# Mutating a minibinder against the collagen XXVII NC1 domain

A phenylalanine, with leucines beside it on the same helix, formed the most distinctive feature of this site on the fibrillar collagen NC1 domain of the rat collagen alpha-1(XXVII) chain.

Target sequence: GEIFKTLHYLSNLIQSIKTPLGTKENPARVCRDLMDCEQKMADGIYWVDPNLGCSSDTIEVSCNFTHGGQTCLKPITASKAEFAVSRVQMNFLHLLSSEGTQHITIHCLNMTVWQEGPARPSARQAVRFRAWNGQVFEAGGQFRPEVSMDGCKVHDGRWHQTLFTFRTQDPQQLPIVSVDNLPPVSSGKQYRLEVGPACFL

Starting minibinder, 79 residues: LSPAEKKELGERLEILAGDFEEIPADNARTLARLYRKAYAEKSPKRRAELLSQTDALRERIGAQEEHIRQIFRMLYAHL

Every structure and every effect on binding described here was computed by a predictive model, and none was measured.

That phenylalanine, target F92, formed a hydrophobic patch with L95, which the two-helix binder covered using L34, Q53, A56 and L57. Binder L9, L13, L16, I23, I68, I71, F72 and L75 lay along the target's N-terminal helix, while binder D19 and E22 formed salt bridges with target K18. Each mutant was made from the best design so far, the incumbent, and compared with it.

## R46K+A48K+Q53N+T54I

All four mutations fell in binder helix 2. R46 had formed a salt bridge with target D170, and A48 had no regular partner. Q53 had rested against target L95, which T54 only grazed.

Predicted affinity was about the same, and the starting design remained the incumbent. K46 kept the salt bridge and K48 stayed clear of the target. I54 packed against L95 as N53 loosened there, and binder L57 and R60 lost their packing on L95 and F92, respectively. Gains and losses may have cancelled.

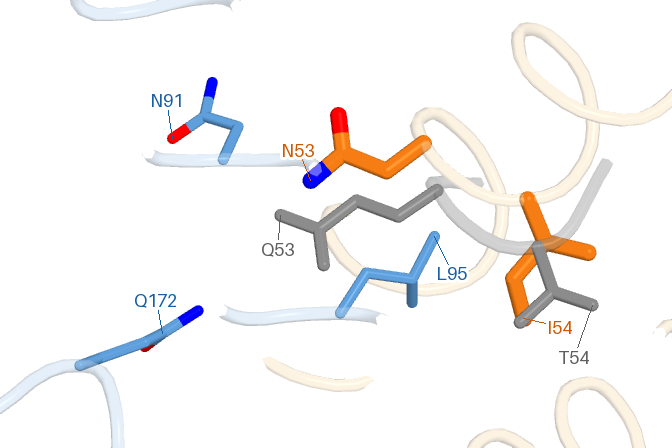
Q53N and T54I near target N91, L95 and Q172, with old side chains in gray, new ones in orange and target residues in blue. Only one of the repeated predictions is pictured each time, with dashes for its possible hydrogen bonds; some don't hold up in repeat predictions, and the text doesn't count them.

## E41N

Binder E41, in the loop between the helices, had no lasting contact with the target.

The mutant had lower predicted affinity and was set aside. N41 just reached target Q172. Binder T30 and L34 gained contacts, but the salt bridges of E22 and R46 disappeared, and binder R33 came close to the like-charged target R29. These indirect electrostatic costs may explain the drop.

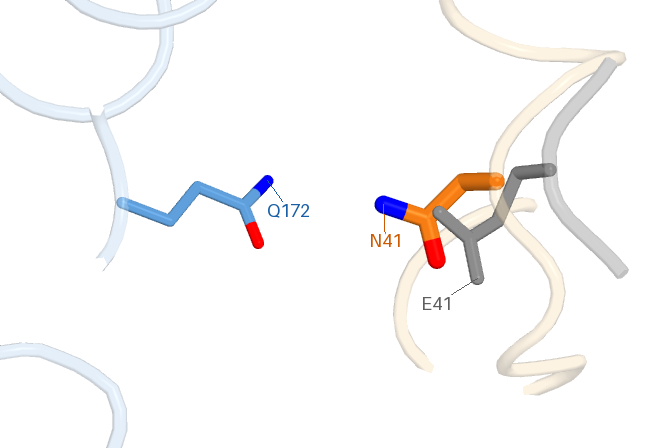
E41N beside target Q172, with the old binder laid onto the new pose.

## F72T

In binder helix 2, F72 had pressed against target L10 and I14.

Removing the ring left predicted affinity essentially unchanged, so the incumbent stayed. T72 made only glancing contact with L10, but binder I68 now packed there, perhaps compensating for the smaller side chain.

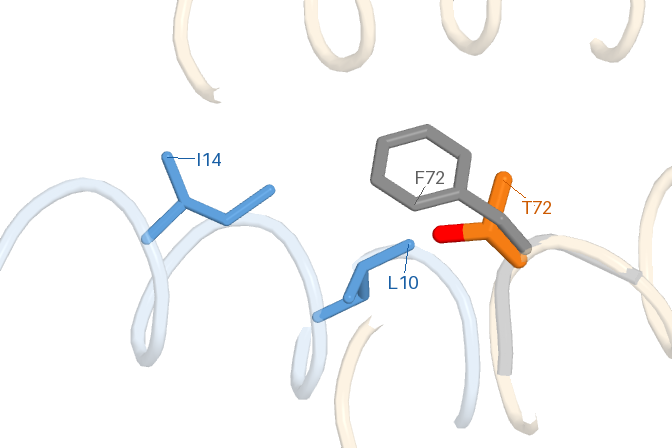
F72T with target L10 and I14.

## L16H

L16, in binder helix 1, had lain against target L10 and S11.

Predicted affinity held level, and the mutation was not kept. H16 retained only the S11 contact, and binder I68 lost target I14. Histidine is more polar than leucine and may have been tolerated because this position bordered a serine.

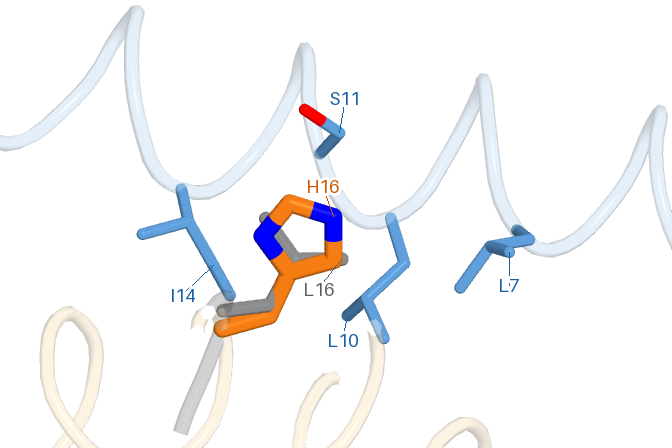
L16H among target L7, L10, S11 and I14.

## A56M

The small A56 of binder helix 2 had touched target F92.

There was no appreciable change in predicted affinity, and alanine stayed. M56 also packed against F92, while binder R60 lost that contact and L57 lost target L95. The longer side chain seemed to redistribute packing without adding to it.

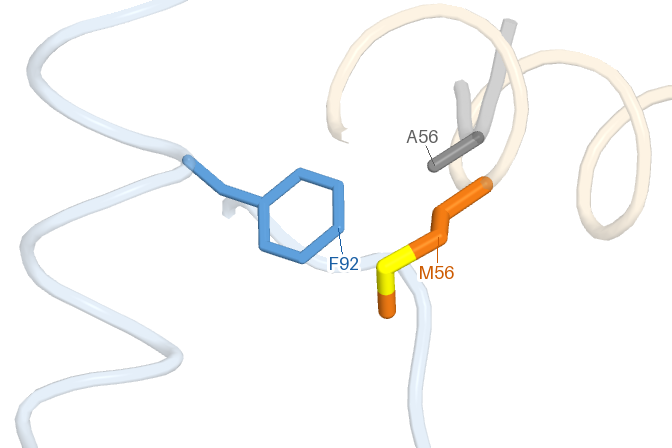
A56M next to target F92.

## R12F

R12, in binder helix 1, had leaned on target L7.

Predicted affinity came out lower, so arginine was retained. F12 still met L7, but binder L57, I68 and M74 lost packing against target L52, I14 and T6, respectively. A rigid ring may have fitted less easily than a flexible chain, although the first two losses had also accompanied the harmless L16H.

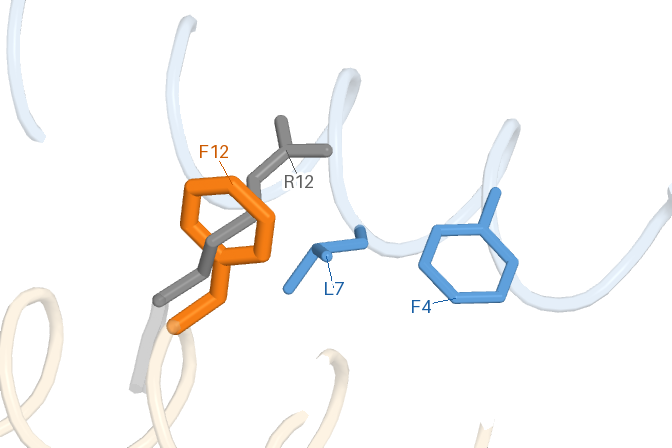
R12F with target F4 and L7.

## T54V

Binder T54, in helix 2, had only skimmed target L95. Valine replaced its hydroxyl with a methyl group.

Predicted affinity was higher, and this mutant became the incumbent. V54 itself only brushed target F92 and L95. However, binder L34 gained packing on F92 and L96, and T30 hydrogen-bonded to target R29, while Q53 and L57 released L95 and R46 lost its salt bridge. A small nonpolar residue may have let the helices settle differently on the patch. The larger isoleucine had brought no gain, but it had come with three other mutations.

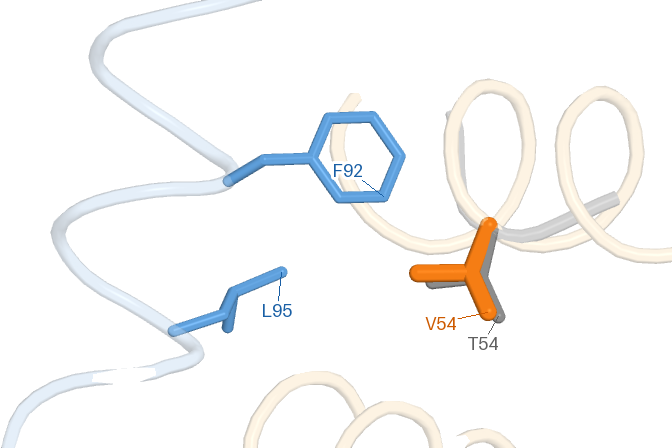
T54V near target F92 and L95, with the old binder superimposed on the new pose.

## E22Q

E22, in binder helix 1, had paired with the positive charge of target K18.

Neutralizing it made little difference to predicted affinity, and the T54V incumbent stood. Q22 had no persistent contact, while binder D19 gained packing against K18. One nearby acid may have been enough for that lysine.

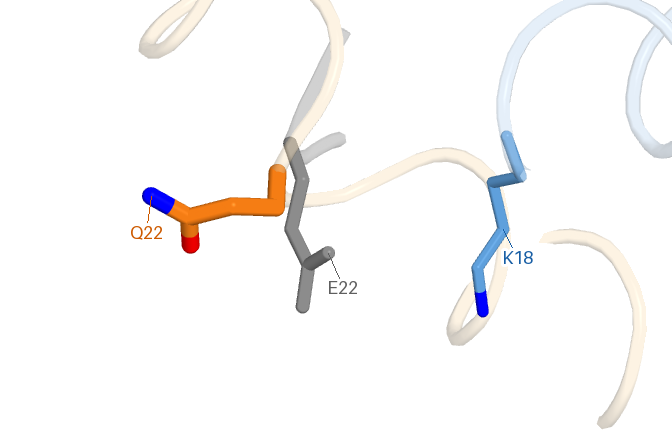
E22Q and target K18.

## L9F

Near the start of binder helix 1, L9 had nestled against target I3 and L7.

The result was lower predicted affinity, and leucine stayed. F9 kept both contacts and added target F4, but binder E5 and E8 lost F4, and L13 lost L7. The bulkier ring probably gained its contact at its neighbours' expense.

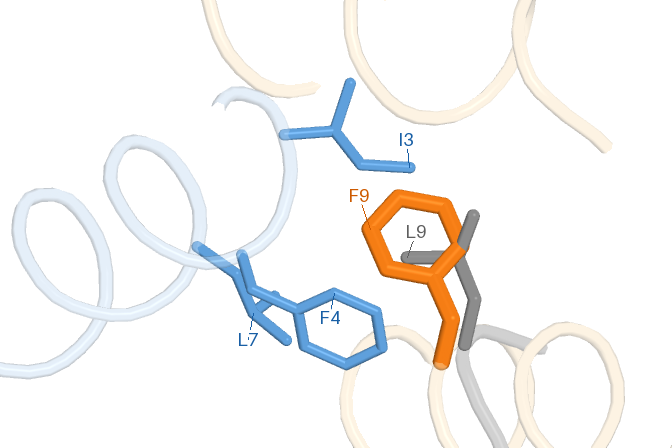
L9F with target I3, F4 and L7.

## L34M

In the incumbent, L34 of helix 1 had covered target F92, L95 and L96.

Methionine gave higher predicted affinity and was carried forward with T54V. M34 touched the same residues, so the contacts alone did not explain the gain. Its flexible, unbranched chain may have followed the hydrophobic surface more closely.

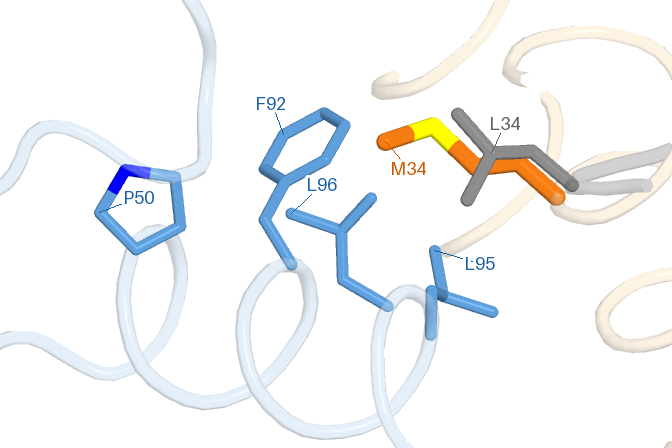
L34M with target P50, F92, L95 and L96.

## E21Q+E41N+R46M+Q53N

Binder E21, in helix 1, had no stable partner, while loop residue E41 by now hydrogen-bonded to target Q172. In helix 2, R46 had hydrogen-bonded to target N91 and Q172 but sat near the positive R87. Q53 had bonded to N91 and packed against target V88 and F92.

Together these mutations left predicted affinity about where it was, and none was adopted. Q21 remained free, N41 kept the Q172 bond, and N53 held N91 and F92 but not V88. M46 shed both the repulsion and the hydrogen bonds, possibly an even trade. E41N had been costly alone, so its effect may have depended on context or been masked here.

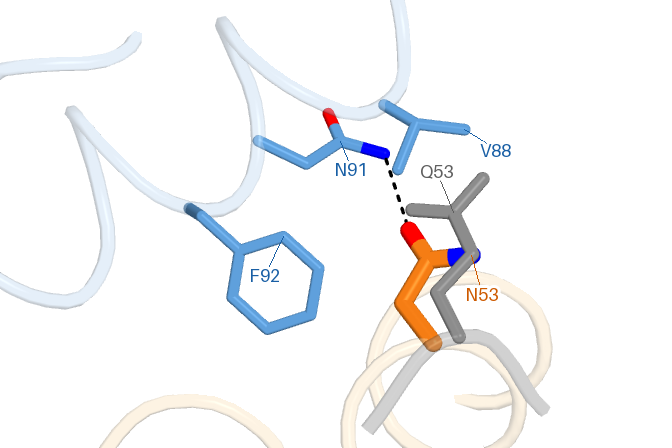
Q53N with target V88, N91 and F92.

## P24A+K45A+R46M+Q53N

Neither P24 in binder helix 1 nor K45 in helix 2 had engaged the target consistently. As before, R46 had bonded to target N91 and Q172 close to R87, and Q53 had contacted V88, N91 and F92.

Predicted affinity was slightly higher, making this mutant the incumbent. Neither alanine gained a lasting contact, M46 lightly touched R87 and Q172, and N53 retained N91 and F92. Because R46M+Q53N had also appeared in the preceding mutant, the difference presumably lay in the accompanying mutations. Alanine suits a helix better than proline, but no single mutation could be credited.

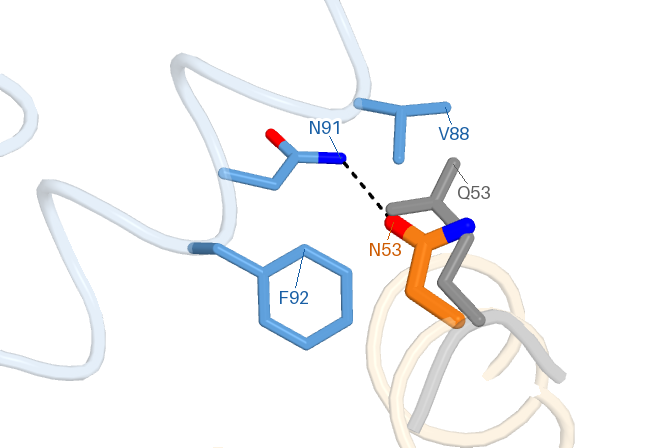
Q53N alongside target V88, N91 and F92.

## D19Q

Binder D19, in helix 1, had both packed against target K18 and formed a salt bridge with it.

Predicted affinity scarcely moved, and aspartate was kept. Q19 preserved the packing without the charge. With binder E22 still available to the lysine, the two acids again appeared to cover for each other.

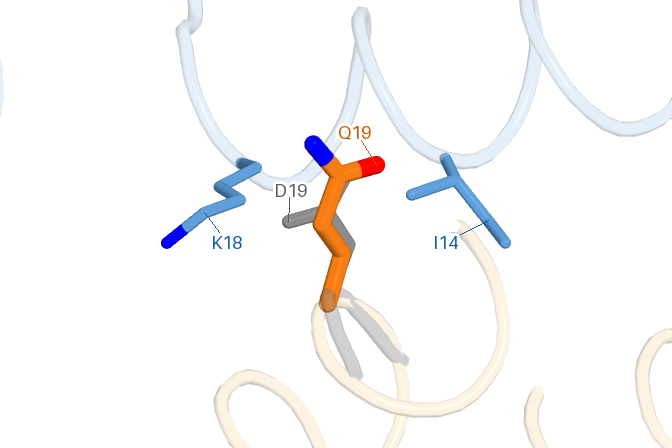
D19Q near target I14 and K18.

## H78V

At the end of binder helix 2, H78 had rested on target I3.

The mutant roughly matched the incumbent in predicted affinity and did not replace it. V78 also packed against I3, while several helix 1 contacts were exchanged. The position apparently had no particular need for histidine.

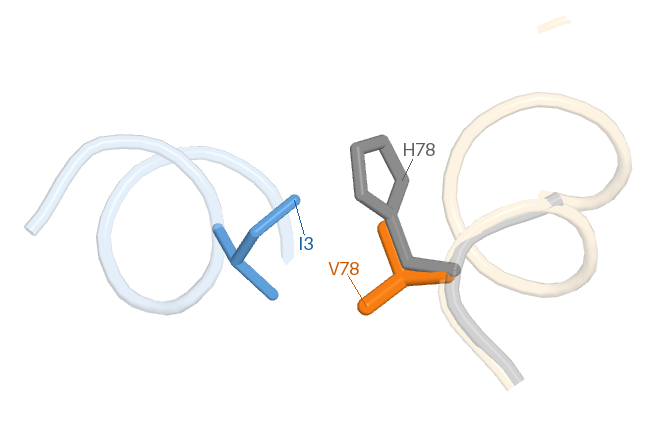
H78V beside target I3.

## The final design

The best design carried P24A+L34M+K45A+R46M+Q53N+T54V, and its predicted affinity was far higher than that of the start.

Final sequence: LSPAEKKELGERLEILAGDFEEIAADNARTLARMYRKAYAEKSPAMRAELLSNVDALRERIGAQEEHIRQIFRMLYAHL

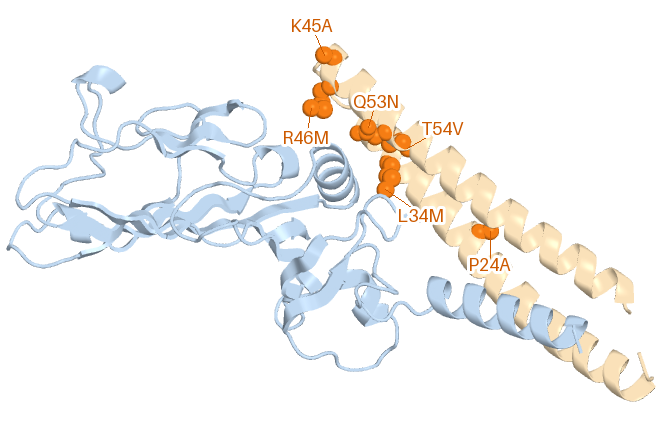
The final complex, with the target in pale blue, the binder in pale orange and the side chains that differ from the start as orange spheres.

## What this target wanted from a binder

The predictions favored close nonpolar coverage of target F92, L95 and L96, with methionine at binder position 34 and valine at 54, supported by L50 and L57. Polar contacts surrounded this patch in the confidently modelled final interface: binder D26 and T30 met target R29, E49 met R87, N53 met N91, E41 met Q172, and K37 bonded to the target backbone.

Along the target's N-terminal helix, hydrophobic binder residues such as L9, L13, I23, I68, I71 and L75 carried the interface, although of these only L9 was varied. Positions 16, 72 and 78 each tolerated a substitution, and either acid facing target K18 could be neutralized alone.

The predictions disfavored phenylalanine at binder positions 9 and 12, as well as E41N on its own in the starting design, and extra bulk at 56 brought nothing. The clearest predicted gains came from nonpolar replacements of similar size beside target F92.